Substitutions in a minibinder against TsaE

The starting design is a 63-residue minibinder that lays its second strand alongside a strand of the target, with a helix touching the target near each end of that pairing. The target is the tRNA threonylcarbamoyladenosine biosynthesis protein TsaE from Candidatus Moranbacteria. All complexes here are computer models, and all binding outcomes are predicted, not measured.

Target sequence: MTETHTTQSTEETRALGKTLAGTILPGTLLCLTGELGAGKTTLVQGLLEGLGAERPYVSPTFVIMKQYELFVSSVTGVKRIYHADAYRVGSKDFTEIGFTEWCADRDGLVILEWPERIADILPEKRIDITLTSLSETEREIRIN

Starting binder sequence: SAEERREARLRRLAREKKPELERHGVFVEINPEAGVIFSLGLRSIERFRHALRVFREFMREAA

The predicted pose of the binder on its target:
Amino acid sequence: MTETHTTQSTEETRALGKTLAGTILPGTLLCLTGELGAGKTTLVQGLLEGLGAERPYVSPTFVIMKQYELFVSSVTGVKRIYHADAYRVGSKDFTEIGFTEWCADRDGLVILEWPERIADILPEKRIDITLTSLSETEREIRIN
Amino acid sequence: SAEERREARLRRLAREKKPELERHGVFVEINPEAGVIFSLGLRSIERFRHALRVFREFMREAA
Repeated sequence: MTETHTTQSTEETRALGKTLAGTILPGTLLCLTGELGAGKTTLVQGLLEGLGAERPYVSPTFVIMKQYELFVSSVTGVKRIYHADAYRVGSKDFTEIGFTEWCADRDGLVILEWPERIADILPEKRIDITLTSLSETEREIRIN
Repeated sequence: SAEERREARLRRLAREKKPELERHGVFVEINPEAGVIFSLGLRSIERFRHALRVFREFMREAA
């Protein structure tokens, strides 16, 4: 079922992410699409907060993948989170680092940014979230 | 329980191996109550693949 939300601020976008975390089942692949600045990072921060994950560690270099091992499962049973960004790499690299195995993890949640860069290996079963800027402060978040 | 034993093993090994993991490009953050975060960044594809091999061996040992 398709859901569409409109948010008026960074704070509302983060809050939407936190709300979504309460309904996302383990074994899910979330694919986030949107231009730079459309709010993907903000939505993910809200998701991570709602899943009980600590705030992300920020490396001095670009991060391709973070794996969260949770000691306390989320309310829906998520025990592990794979947050990955395909912007700088391709499908071959993602296959080699274990993308297929992440998607098969029954306890895991995969949050993938820039999924279009690896479109040829995306499973058909997934949730697609598209973020669009409507104005400087307004965002449309479509969930399919 | 098996879940509690696995969590205790992961916490212990992550703490012990953190300096070694970080030397190989696997950044480790441990929150004793919430969990462990492993971060692999791009410095080069070669270094990333090496870090991934080291991380996979660690996770297999911690399983």

Binder residues 34, 36, 38, 40 and 42 form backbone hydrogen bonds along the target from Phe71 to Phe62. The binder's first helix lies against target Glu69 and Phe71, while its second meets target Ile64, Gln67, Asp93, Glu96 and Ile97. Every substitution is in the binder. Each trial is built on and compared with the reference, meaning the best design so far.

1. Ser39Ile, Leu40Val and Leu42Phe alter the second strand and the following loop. Ser39 touches target Lys66, while the leucines make backbone bonds to target Phe62, Ile64 and Met65. Is the set beneficial, detrimental or neutral? It is predicted to be strongly detrimental. The variant cannot be placed reliably on the target. Added branching and bulk may disturb the pairing, but no single substitution can be blamed.

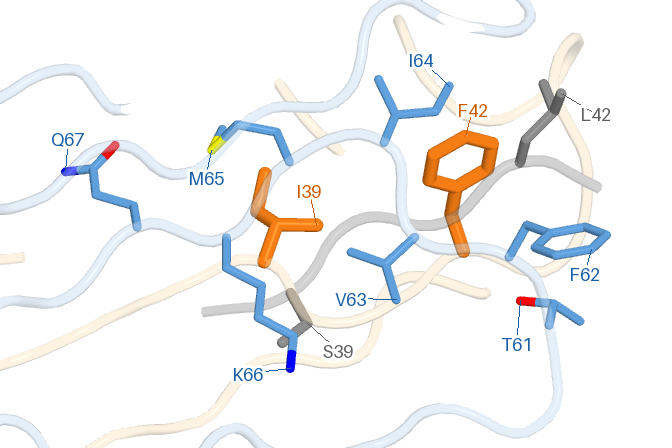
Ser39Ile and Leu42Phe are overlaid on the earlier pose beside target Thr61 through Gln67, with old side chains gray, new ones orange and target residues blue. Dashes in these pictures mark polar contacts in a single prediction; the discussion ignores those that don't recur across predictions.

2. Met59His replaces a second-helix residue resting against target Glu69. Keep or toss, binding-wise? Either, since predicted binding is about the same; the reference stands. His59 only grazes target Arg80, and contacts shift around the first helix. This position probably contributes little.

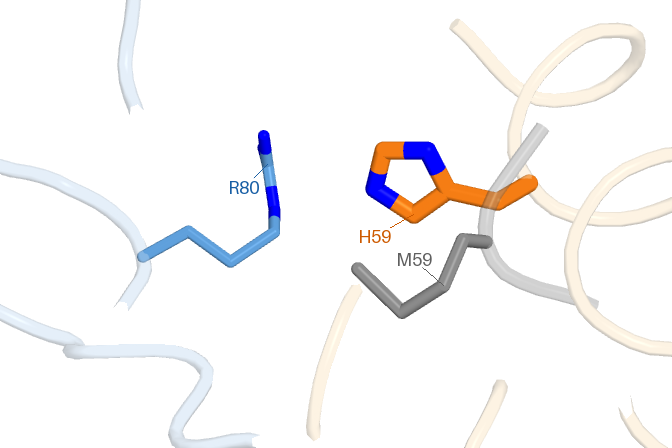
Met59His is shown near target Arg80, with the old binder overlaid on the new pose.

3. Leu10Asp, Phe38Leu and Leu42Phe come together. Leu10, in the first helix, and Phe38, in the strand, both touch target Glu69, and Leu42 touches target Ile64. What are they likely to do to binding? Likely diminish it, according to the model. Leu38 and Phe42 retain their backbone bonds, but Asp10 puts a negative charge near target Glu69, and binder Ala34 loses its bond to target Phe71. Repulsion is a plausible contributor, though it is not tested alone.

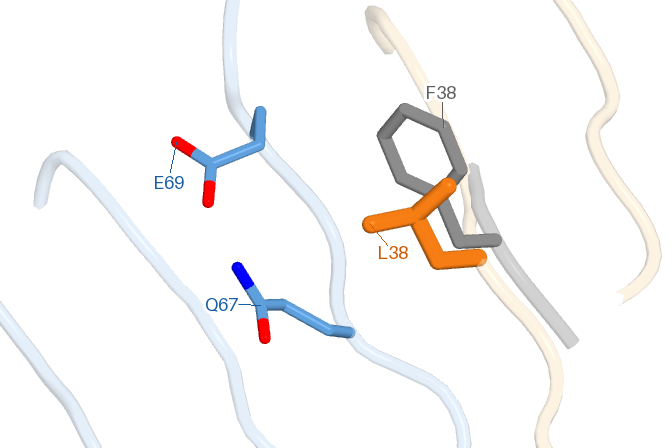
Phe38Leu is shown with target Gln67 and Glu69.

4. Asn31Val, Phe38Ser and Arg49Tyr affect three sites. Asn31, in the first strand, hydrogen-bonds to target Glu54, Phe38 lies against target Glu69, and Arg49, in the second helix, forms salt bridges with target Asp93 and Glu96. Which label fits: beneficial, detrimental or neutral? Detrimental, by a large predicted margin. No dependable binding arrangement emerges. Removing an amide, an aromatic ring and a positive charge together probably strips away too much support.

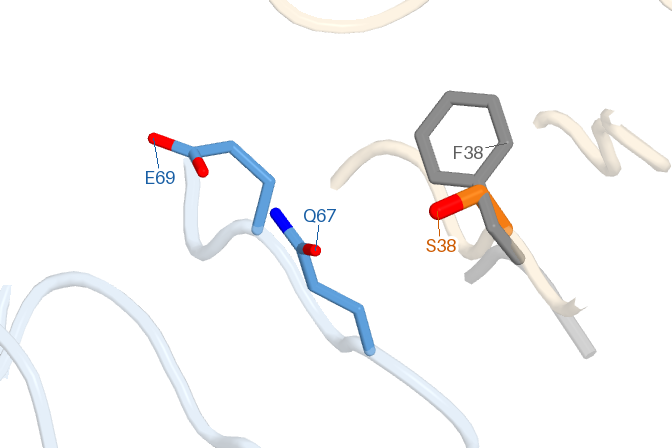
Phe38Ser is shown with target Gln67 and Glu69.

5. Phe55Tyr adds a hydroxyl to a second-helix ring that rests on target Gln67. Keep or toss? Either; modelled binding hardly changes, so the reference stays. Tyr55 hydrogen-bonds to Gln67 and reaches target Met65, while binder Arg49 loses its salt bridge to target Asp93. The gains and losses may cancel.

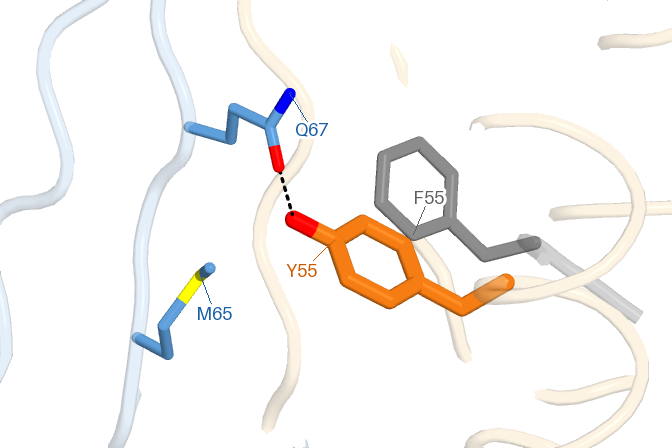
Phe55Tyr appears beside target Met65 and Gln67.

6. Val36Lys changes a strand residue that pairs with the backbone of target Glu69 and touches target Phe71. What is it likely to do to binding? It is predicted to diminish it sharply. The model finds no trustworthy placement for this variant. A long, charged side chain probably fits poorly where compact, strand-favoring valine meets an aromatic ring.

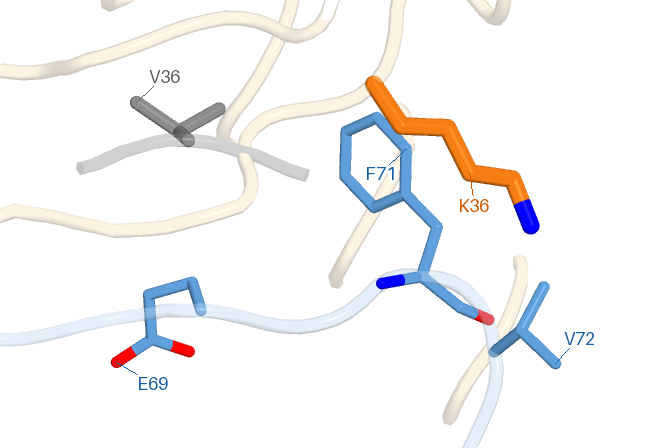
Val36Lys is overlaid on the earlier pose near target Glu69, Phe71 and Val72.

7. Glu7Asn shortens and neutralizes a first-helix residue lying against target Phe71. Beneficial, detrimental or neutral? Strongly beneficial in the prediction, and this variant becomes the reference. Asn7 still touches Phe71 and now hydrogen-bonds to its backbone, while binder Ser39 gains a hydrogen bond to target Lys66. An amide can donate a hydrogen bond where a carboxylate cannot, which may explain part of the gain.

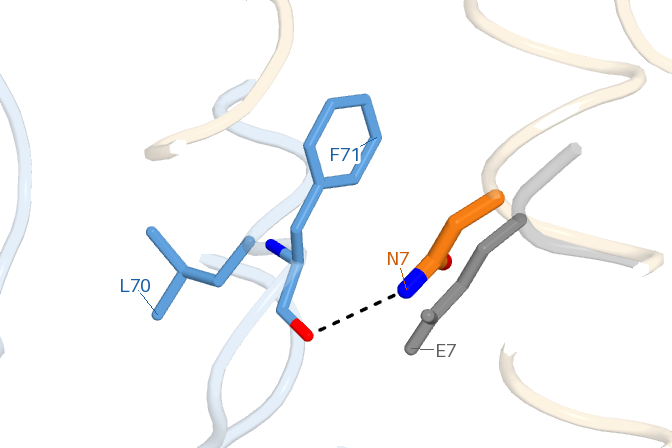
Glu7Asn is shown with target Leu70 and Phe71.

8. Asn7His, Ala34Gly and Leu40Phe are combined. Asn7 and Ala34 both bond to the backbone of target Phe71, and Leu40 pairs with target Ile64 and Met65. Keep or toss? Toss; predicted binding worsens. His7 lacks the hydrogen bond, whereas Gly34 and Phe40 keep their backbone bonds and Phe40 adds contact with Met65. The missing bond or glycine's flexibility could be responsible.

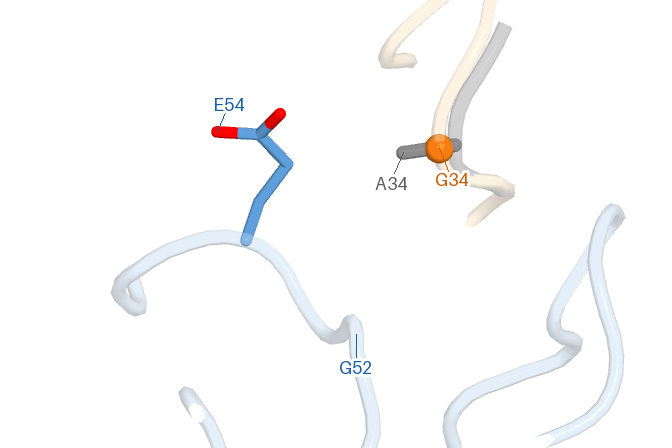
Ala34Gly appears near target Gly52 and Glu54.

9. Leu40Phe now comes alone, at the strand position paired with target Ile64 and Met65. What is it likely to do to binding? Likely nothing, by the prediction, and the reference is unchanged. The ring settles against Met65, but binder Ser39 and Arg49 lose their links to target Lys66 and Asp93, respectively. This suggests that the previous decline involves one or both of the other substitutions.

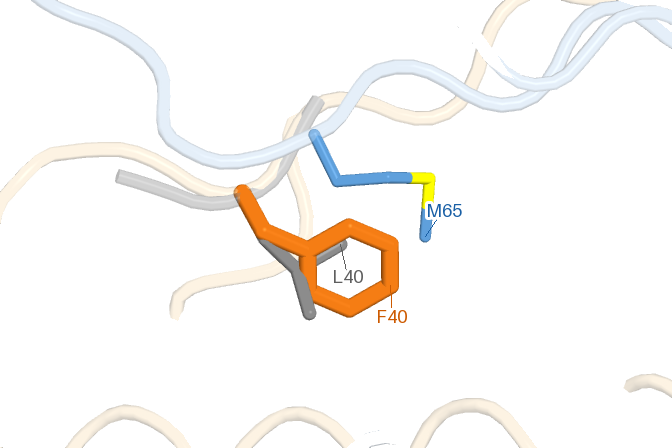
Leu40Phe is shown beside target Met65.

10. Asn7Gln lengthens by one carbon the amide that bonds to target Phe71. Is that beneficial, detrimental or neutral? Detrimental in the model, so Asn7 stays. Gln7 keeps both the hydrogen bond and the contact with Phe71, so the local contacts do not explain the decline. The longer chain may be more costly to hold in place.

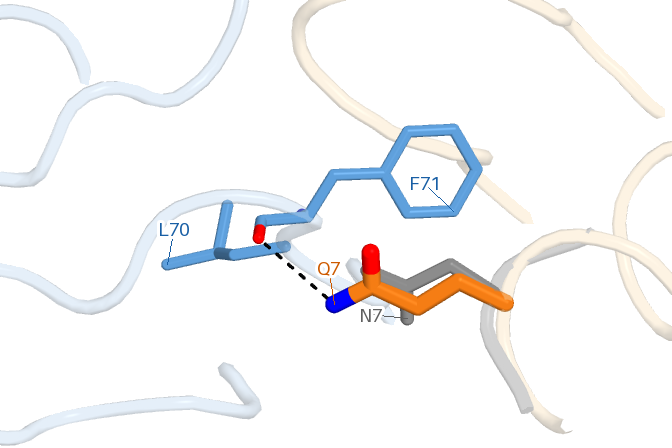
Asn7Gln appears with target Leu70 and Phe71.

11. Asn31Gly removes the first-strand side chain that touches and hydrogen-bonds to target Glu54. Keep or toss? Toss; binding is expected to weaken. Gly31 scarcely reaches target Glu54 and Phe71. The lost bond probably matters, and glycine may also loosen the strand.

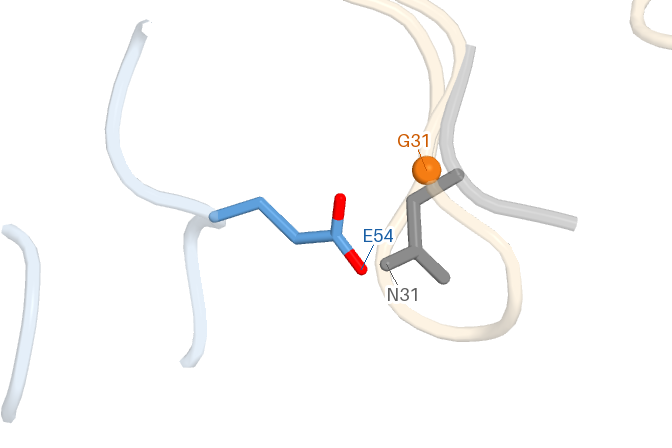
Asn31Gly is shown near target Glu54.

12. Arg11Lys swaps one positive residue for another where the first helix meets target Phe71. What is the likely effect on binding? Essentially none is predicted, and Arg11 stays. Lys11 makes the same contact, suggesting that either side chain's hydrocarbon stem can serve against the ring.

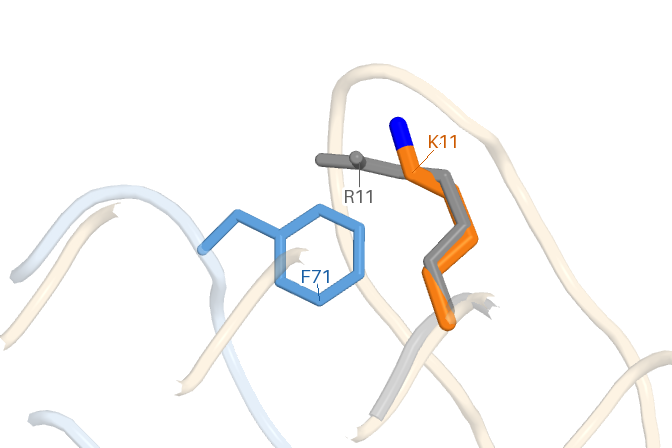
Arg11Lys appears beside target Phe71.

13. Ala34Tyr, Phe48Leu and Leu52Phe are made together. Ala34 pairs with the backbone of target Phe71. In the second helix, Phe48 touches target Ile64 and Ile97, and Leu52 also touches Ile97. Beneficial, detrimental or neutral? Beneficial, as computed, and all three enter the reference. Tyr34 keeps its backbone bond and reaches target Gly52 and Ala53, Leu48 retains both isoleucine contacts, and Phe52 adds target Gly98. Broader surface contact may outweigh the hydrogen bonds lost by binder Ser39 and Arg56, but the credit cannot be divided.

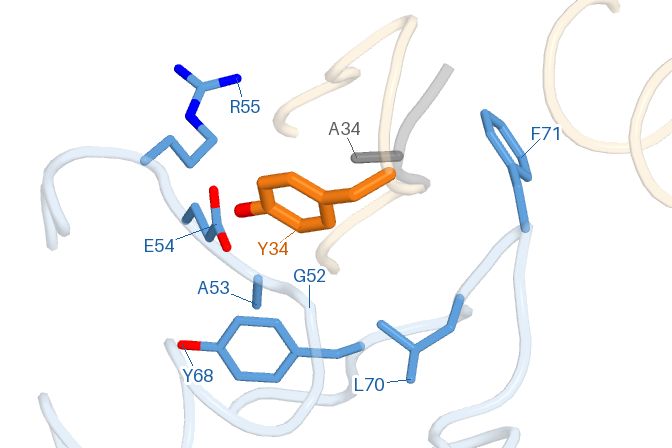
Ala34Tyr is shown among target Gly52, Ala53, Glu54, Tyr68 and Phe71.

14. Phe55Ile replaces the second-helix ring on target Gln67 with a branched aliphatic side chain. Keep or toss? Toss; predicted binding is far worse. Ile55 only skims Gln67. Since tyrosine is tolerated here in an earlier reference, the site seems to need the reach and flat face of a ring. Isoleucine's branching may also suit the helix less well.

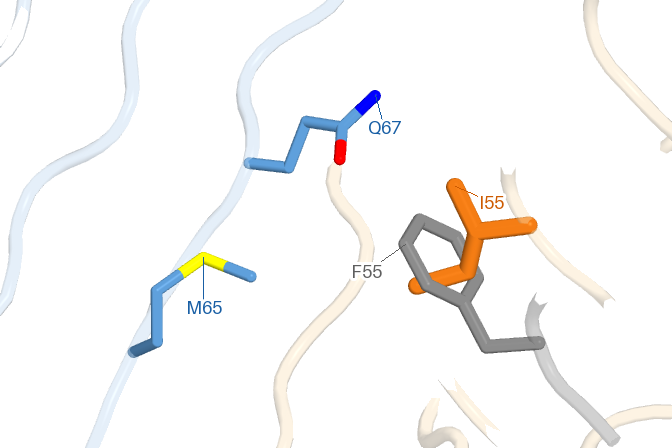
Phe55Ile appears with target Met65 and Gln67.

15. Arg11Leu removes the charge from a first-helix contact with target Phe71. What is it likely to do to binding? Likely nothing, the model indicates, so the reference keeps Arg11. Leu11 still leans on the ring. Together with the lysine result, this suggests that nonpolar contact suffices here.

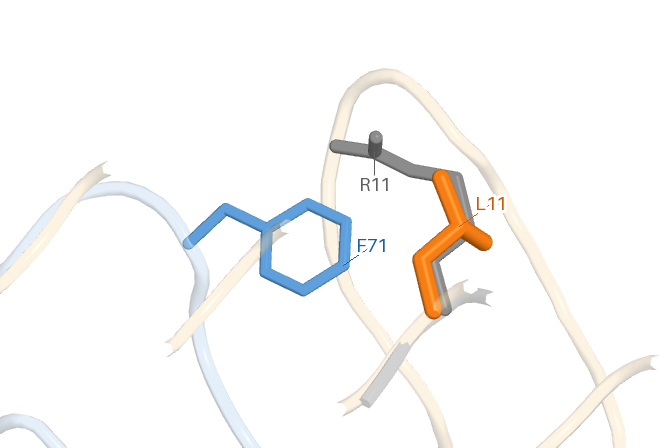
Arg11Leu is shown beside target Phe71.

16. Leu40Phe is tried in the current reference, where Leu40 pairs with target Ile64 and Met65 and also rests against Met65. Which label applies: beneficial, detrimental or neutral? Beneficial in the prediction, making this the new reference. Phe40 preserves those contacts, while binder Phe52 gains target Met65 and Trp102, and binder Arg56 regains a bond to the backbone of target Ile97. The same substitution is neutral in trial 9, so its value appears to depend on its surroundings, plausibly on the ring now at position 52.

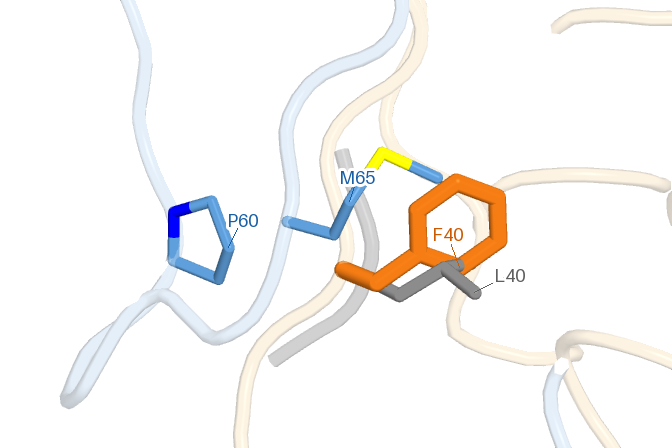
Leu40Phe appears with target Pro60 and Met65.

The best design overall carries Glu7Asn, Ala34Tyr, Leu40Phe, Phe48Leu and Leu52Phe. It is predicted to bind far better than the start, and its interface is modelled with confidence.

Final binder sequence: SAEERRNARLRRLAREKKPELERHGVFVEINPEYGVIFSFGLRSIERLRHAFRVFREFMREAA

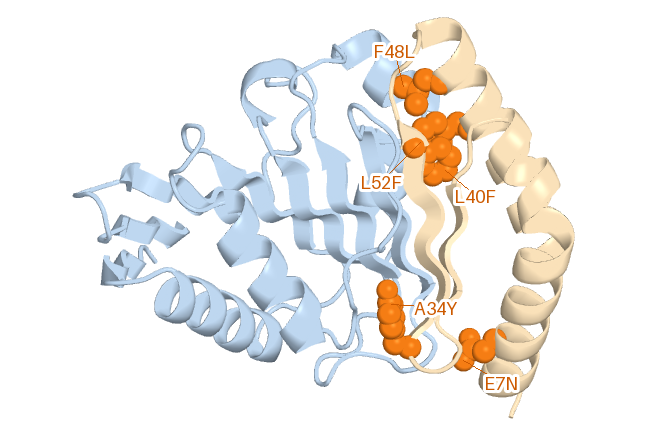
The whole final complex shows the target in pale blue and the binder in pale orange, with side chains that differ from the start as orange spheres.

The predictions favor a binder that maintains backbone pairing from position 34 to 42 and supports it with well-fitted side chains. Around target Phe71, they favor a short amide at binder position 7 and a compact nonpolar residue at 36, while position 11 accepts arginine, lysine or leucine.

Near target Met65, Ile97 and Trp102, they favor rings at binder positions 40 and 52, in a design that also has Leu48 and, at the far end of the strand, Tyr34. Binder position 55 does best with an aromatic ring against target Gln67. The best design also retains Phe38, Leu42 and the salt-bridging Arg49, although none is tested alone.

The predictions argue against lysine at binder position 36, isoleucine at 55, glycine at 31, and glutamate or glutamine in place of Asn7. More tentatively, they discourage a negative charge at binder position 10, beside target Glu69.